# Designing a minibinder for a DUF2795 protein

The target is a DUF2795 domain-containing protein from Burkholderiaceae.

Target sequence: MSTTDPIDQQISQTLRNVRYPATRDTLVAAACSAGASNDVLLALQALPERDYPDPQSVARWIGSAAGPGLSA

Starting binder: NYLFAFNDPEVRRLARKAKRNYKKLKLKSPIAEYVFAQALGEEDEEAYAKGKGVKMRPIKSPEEAISLLRILIRIQERRLQ

This is the structural model for those sequences.
């Protein structure tokens, strides 16, 4: 019924709880520690291997690369 | 027994779509291979070994498999654009 995906909420929470710059592995580890579901872990592991300078850069990659499925 | 093989028509349909997209992308993705190997139940020693490098818990239900496959397909289709 809700258009807001719980996956997007978990991703946002993970991004706020990480120190930047962050690697993909750091983001994945933080999500694991927070008890994130497999769908969140999938989205994070699909990110390119690079340093992410801030949470906005991660969100942009996820929204841009993953598309409406995660934010629709 | 293990729960990573699902006999669900929707899971199979989505997994086949994800596999077709994967072949089109021609980019190695251990996470993608793990997801559709688990979902299709066509795994062998190679599919299991690929899961060792992936930080994902075993897929426990058809509903979870569908959710994961939809995310994977979204990612793939954005890259195919």
């Amino acid at each position: 019924m809700s258009t807001t995906d719980p996956i997007d909420q978990q991703i946002s929470q993970t991004l706020r709880n990480v120190r930047y710059p962050a690697t993909r592995d750091t983001l994945v580890a933080a999500a694991c520690s927070a008890g994130a579901s497999n769908d969140v872990l999938l989205a994070l592991q699909a990110l390119p291997e690079r340093d992410y300078p801030d949470p906005q850069s991660v969100a942009r990659w996820i929204g841009s690369a993953a598309g409406p499925g995660l934010s629709a | 027994n293990y729960l990573f093989a699902f006999n669900d028509p929707e899971v199979r349909r989505l997994a086949r779509k994800a596999k077709r997209n994967y072949k089109k992308l021609k980019l190695k993705s251990p996470i993608a291979e793990y997801v559709f190997a688990q979902a299709l139940g066509e795994e062998d020693e190679e599919a299991y070994a690929k899961g060792k490098g992936v930080k994902m818990r075993p897929i426990k239900s058809p509903e979870e498999a569908i959710s994961l496959l939809r995310i994977l397909i979204r990612i793939q289709e954005r890259r195919l654009q």

All structures and binding outcomes here are computed predictions, not measurements.

## Around target Gln45 and Ala46

What happens when the binder takes Leu27Met, in a loop, and Ile75Ser, in helix 4?

The pair outperforms the start in silico and becomes the parent, the design that later trials build on and are compared with. Met27 settles against target Ala46, whereas Leu27 had no stable partner. Ser75 only grazes Ala46, where isoleucine covered target Ala46 and Ala66. The binder also shifts, bringing Lys28 and Ser29 into hydrogen bonds while Lys55 loses contacts. This trial cannot separate the two substitutions.

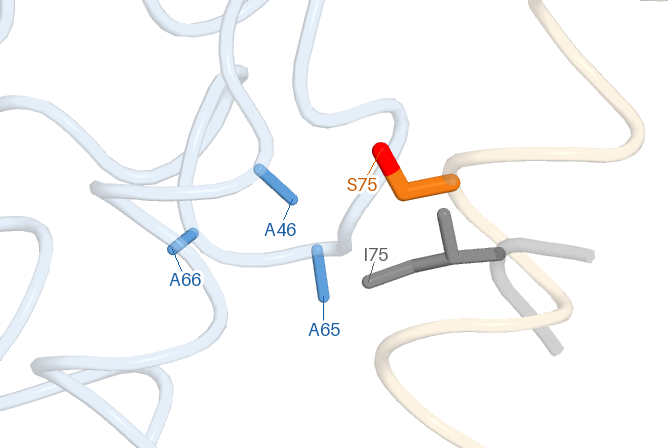
Ile75Ser beside target Ala46, Ala65 and Ala66, with the old side chain gray, the new one orange and target residues blue. Each close-up shows one of several predicted models, with close polar atoms joined by dashes; some don't hold up in repeat predictions, and the text doesn't count them.

How do Ile31Leu in helix 2 and Val54Lys in helix 3 fare?

They are far inferior by the score, and the parent stays. Ile31 fits against target Leu41, Leu42 and Gln45, with Val54 at the edge of that patch, but the variant cannot be placed reliably. Altered branching or a charge near nonpolar surface could be responsible.

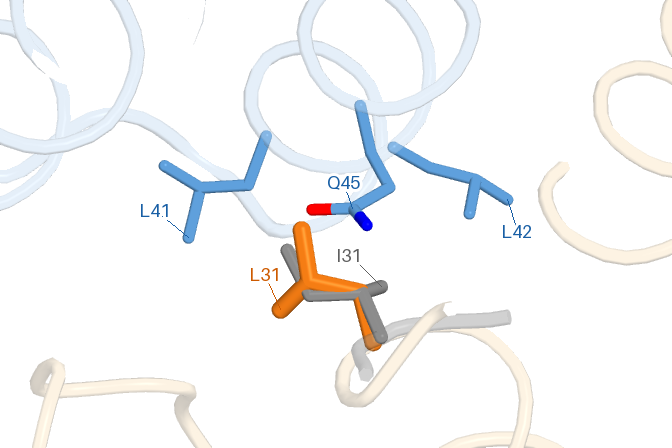
Ile31Leu beside target Leu41, Leu42 and Gln45.

What does Ser75Ile do on its own?

It is expected to enhance affinity and gives the new parent. Isoleucine rests on target Ala43 and Ala46, where serine only brushed Ala46, probably because a larger nonpolar group covers their methyls better. Only Leu27Met now differs from the start, so it earns credit too.

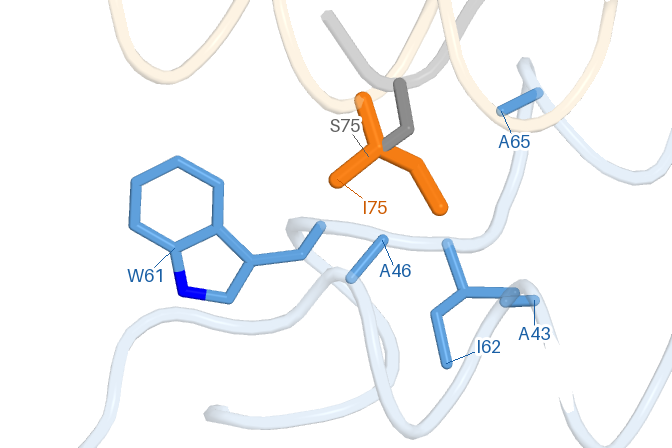
Ser75Ile among target Ala43, Ala46, Trp61, Ile62 and Ala65.

What follows from Ser29Asp in the loop and Arg79Val in helix 4?

The variant underperforms heavily in silico. Ser29 hydrogen-bonds to target Gln45, while Arg79 bonds to the backbone of target Ala46 and lies against Pro48 and Trp61. Neither replacement holds a lasting contact, and the binder shifts, losing interactions made by Met27 and Lys28. Either substitution could be the cause.

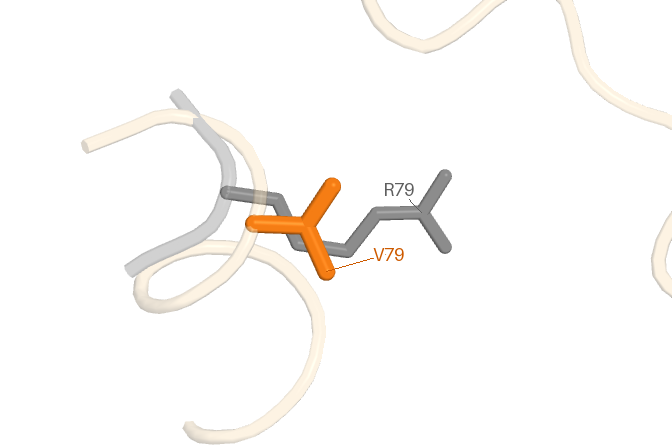
Arg79Val, with the old binder laid onto the new pose.

How does helix 4 respond to Leu72Phe?

A large reduction in affinity is expected. The ring keeps leucine's contact with target Leu42 and adds Ala46. Although other contacts also appear, binder Ile31 loses its backbone hydrogen bond to target Gln45, and binder Ile71 leaves target Ala43. The extra bulk may disturb its neighbours' fit.

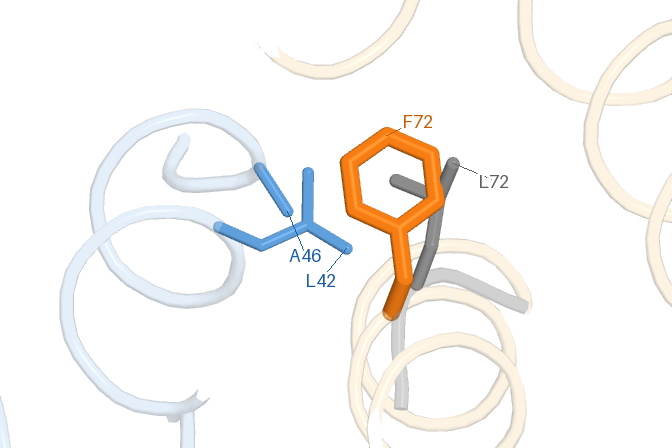
Leu72Phe beside target Leu42 and Ala46.

What about Ser29Tyr, Glu64His and Arg79Ile together?

By the score they fall far below the parent, and no dependable binding arrangement emerges. The original side chains hydrogen-bond to target Gln45, Asn38 and the Ala46 backbone, respectively. Disrupting these scattered polar anchors may explain the result, though their separate shares are unknown.

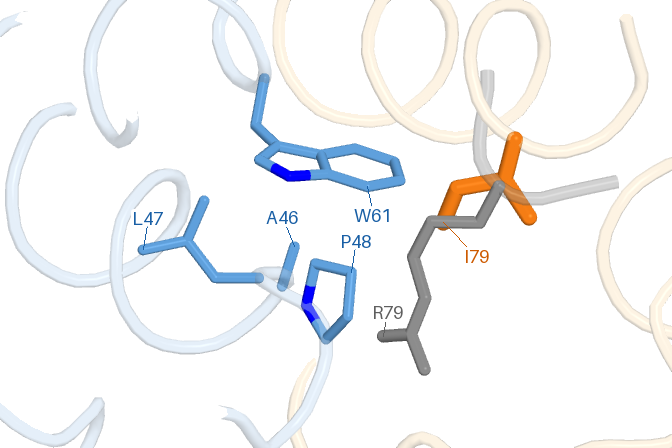
Arg79Ile near target Ala46, Leu47, Pro48 and Trp61.

## Around target Asn38 and Leu41

What is the effect of Arg57Glu, in a loop, with Leu68Glu, in helix 4?

They are expected to reduce affinity sharply, and the binder's placement becomes uncertain. Arg57 hydrogen-bonds with target Ala36 and Asn38, and Leu68 nestles against target Asn38, Asp39 and Leu42. A glutamate at 68 might be repelled by that aspartate and costly to bury, but the charge reversal at 57 could also matter.

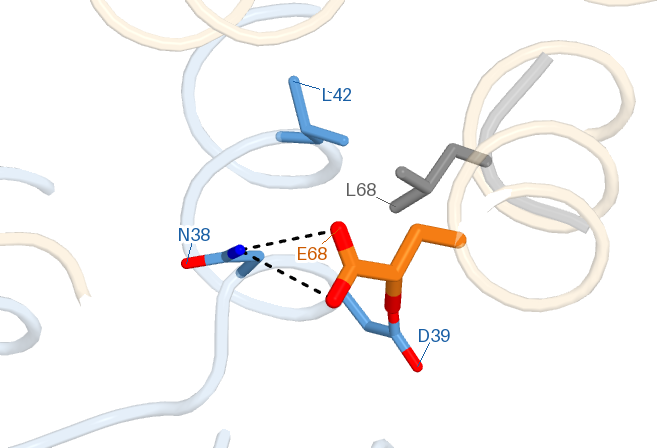
Leu68Glu beside target Asn38, Asp39 and Leu42.

Where does the loop substitution Met56Leu leave the design?

It is about level in silico, so the parent is kept. Leucine preserves methionine's contact with target Asn38 and adds Leu41. Either nonpolar side chain seems adequate here.

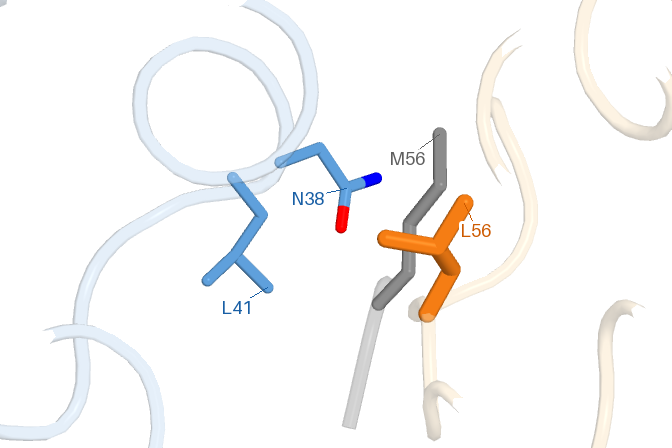
Met56Leu beside target Asn38 and Leu41.

How does Val54Ile compare?

Expected affinity is essentially unchanged, and valine stays. Both residues merely skim target Cys32 and Leu41, so the extra carbon probably buries little surface.

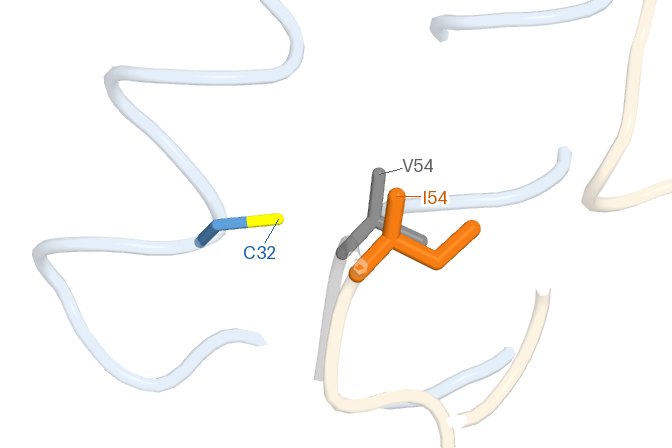
Val54Ile near target Cys32.

What comes of pairing Pro30Leu in helix 2 with Met56Gln?

The pair is markedly inferior by the score. Binder position 30 stays in faint contact with target Gln45, while Gln56 loses methionine's hold on target Asn38. A polar side chain may suit 56 poorly, or proline may help shape helix 2.

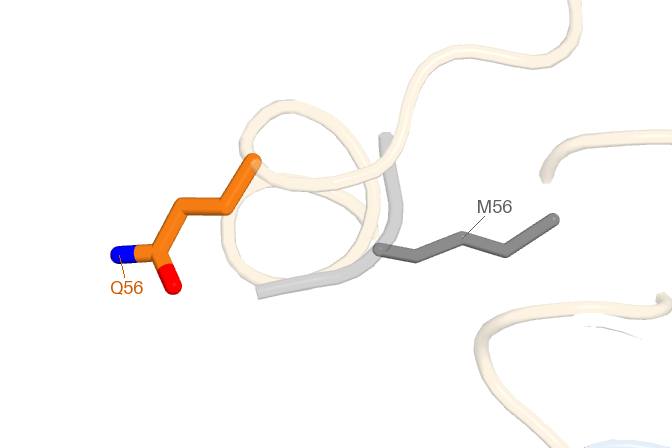
Met56Gln, with the old binder laid onto the new pose.

## Binder helices 2 and 4 and the loop before helix 2

What does Lys28Ser do in the loop?

It roughly ties with the parent in silico and is not kept. Lysine's contact with target Glu49 disappears, but the hydrogen bond to target Arg24 survives. That bond uses the binder's backbone, which may explain the tolerance.

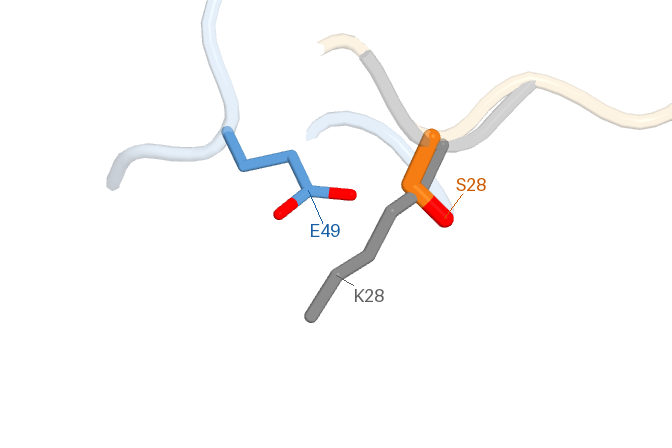
Lys28Ser near target Glu49.

How do Val35Ile in helix 2 and Arg79Leu perform?

They underperform by a wide margin in silico. Ile35 meets target Leu42 more loosely than valine does. Leu79 only grazes target Ala46, giving up arginine's hydrogen bond and its packing against target Pro48 and Trp61. Binder Arg78 also loses its bond to the Trp61 backbone. Arg79 again looks important, though it is not changed alone.

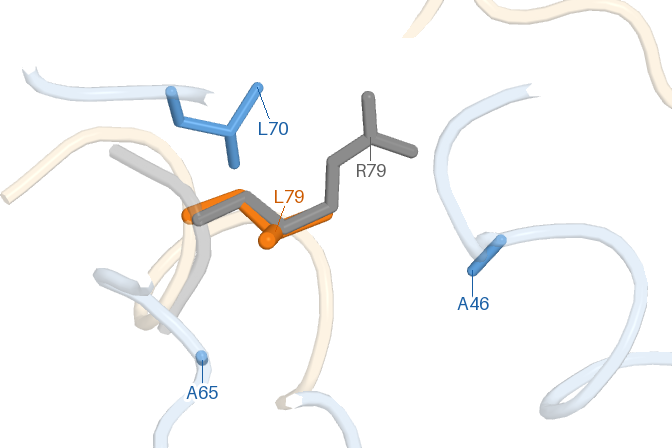
Arg79Leu near target Ala46, Ala65 and Leu70, with the old binder laid onto the new pose.

What happens with Lys28Arg, Ile75His and Arg78Gln?

Expected affinity drops steeply, with no convincing complex predicted. In the parent, Lys28 meets target Arg24 and Glu49, Ile75 covers target Ala43 and Ala46, and Arg78 engages target Trp61. A polar ring over the alanines or a shorter reach at 78 could contribute.

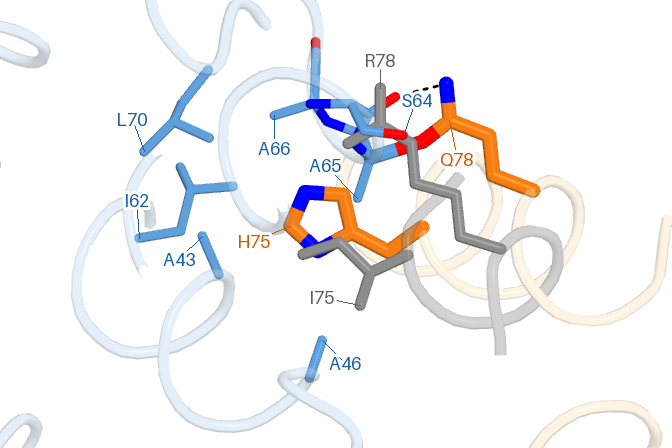
Arg78Gln and Ile75His near target Ala43, Ala46, Ile62 and Ala65.

And with Ser29Met, Ile31Leu and Ile73Leu?

This combination is much inferior by the score, and its binding position is unresolved. Ser29 and Ile31 both hydrogen-bond to target Gln45, whereas Ile73 has no persistent target contact. Methionine lacks serine's hydroxyl, and Ile31Leu appears in a second poor variant, so both are suspects.

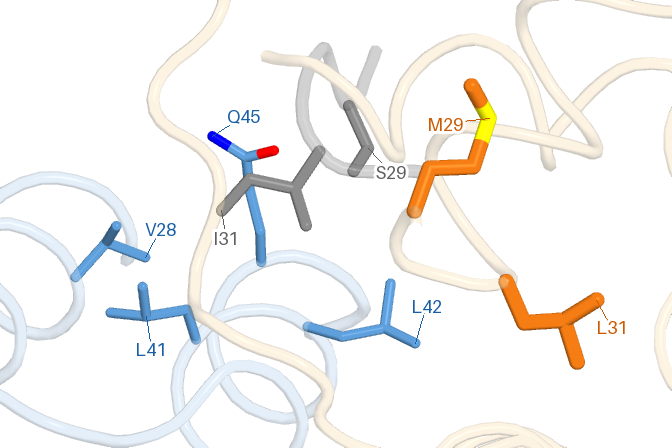
Ile31Leu and Ser29Met near target Val28, Leu41, Leu42 and Gln45, with the variant laid onto the parent's pose.

What do Ile31Pro and Ile71Thr bring?

They are expected to reduce affinity greatly. Pro31 still touches target Gln45 but loses Leu41, Leu42 and the backbone hydrogen bond, consistent with proline's missing amide hydrogen. In helix 4, Thr71 keeps target Asp39 and trades Ala43 for Ile7 and Leu42. Binder residues 27 to 29 lose interactions, which gains at 55 and 56 apparently cannot offset.

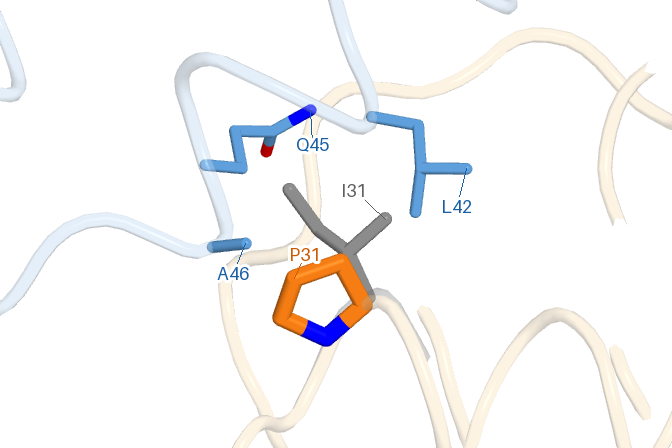
Ile31Pro beside target Leu42, Gln45 and Ala46, with the old binder laid onto the new pose.

How does Ile75Arg fare alone?

It underperforms severely in silico. Isoleucine's fit on target Ala43 and Ala46 gives way to a complex too uncertain to interpret. This small nonpolar patch probably cannot accommodate a long, charged side chain.

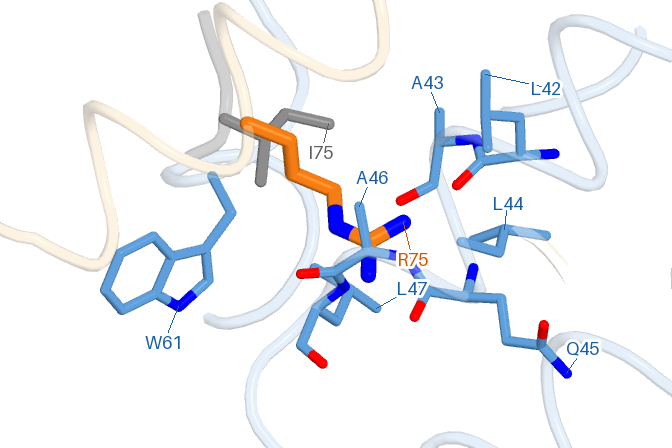
Ile75Arg near target Ala43, Ala46 and Trp61, with the variant laid onto the parent's pose.

## Binder helix 3 and the loop after it

What results from Val54Leu, Lys55Gly and Arg57Lys?

The variant is superior by the score and becomes the parent. Leu54 remains peripheral, now also brushing target Gln45. Gly55 replaces lysine's packing against target Cys32 with light touches on Cys32, Asn38 and Leu41. Lys57 keeps the backbone bond to target Asn38 but loses arginine's bond to Ala36, and binder Met56 gains target Leu41. Glycine may let the loop settle, but the contacts do not clearly explain the gain or single out a substitution.

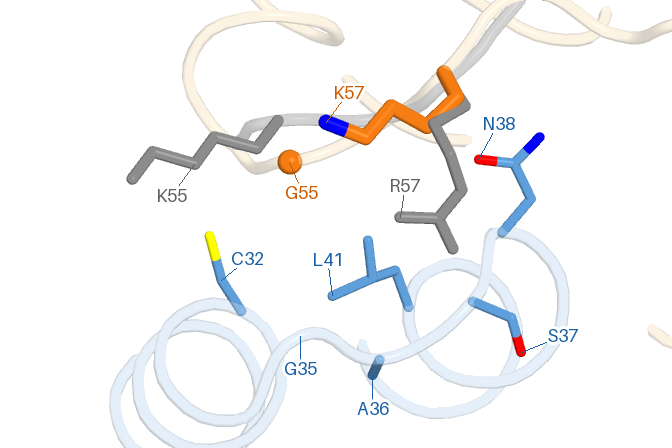
Arg57Lys and Lys55Gly near target Cys32, Ala36, Asn38 and Leu41.

## The whole interface

The best design carries Leu27Met, Val54Leu, Lys55Gly and Arg57Lys. It far outperforms the start in silico, and its interface is predicted with confidence.

Final binder: NYLFAFNDPEVRRLARKAKRNYKKLKMKSPIAEYVFAQALGEEDEEAYAKGKGLGMKPIKSPEEAISLLRILIRIQERRLQ

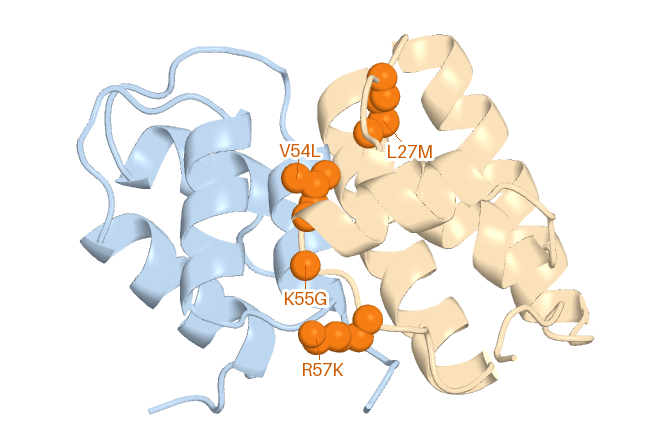
The final complex, with the target pale blue, the binder pale orange and side chains that differ from the start as orange spheres.

What does this target want from a binder?

The predictions favor aliphatic side chains over target Leu41, Leu42, Ala43 and Ala46, supplied by binder Met27, Ile31, Val35, Met56, Leu68, Ile71, Leu72 and Ile75. The evidence is most direct for methionine at 27, leucine at 72 and isoleucine at 75, while 56 accepts methionine or leucine.

Around this core they favor hydrogen bonds: binder Ser29 to target Gln45, binder Glu64 to target Asn38, and binder Arg78 and Arg79 to the target backbone, with both arginines also lying against target Trp61. Binder positions 28 and 57 bond through their own backbones and appear more tolerant.

The predictions disfavor an aromatic ring at 72 and serine or arginine at 75. Replacing Ser29, Ile31 or Arg79, putting a charge at 68 or making 56 polar also looks risky, although those warnings rest on combined substitutions.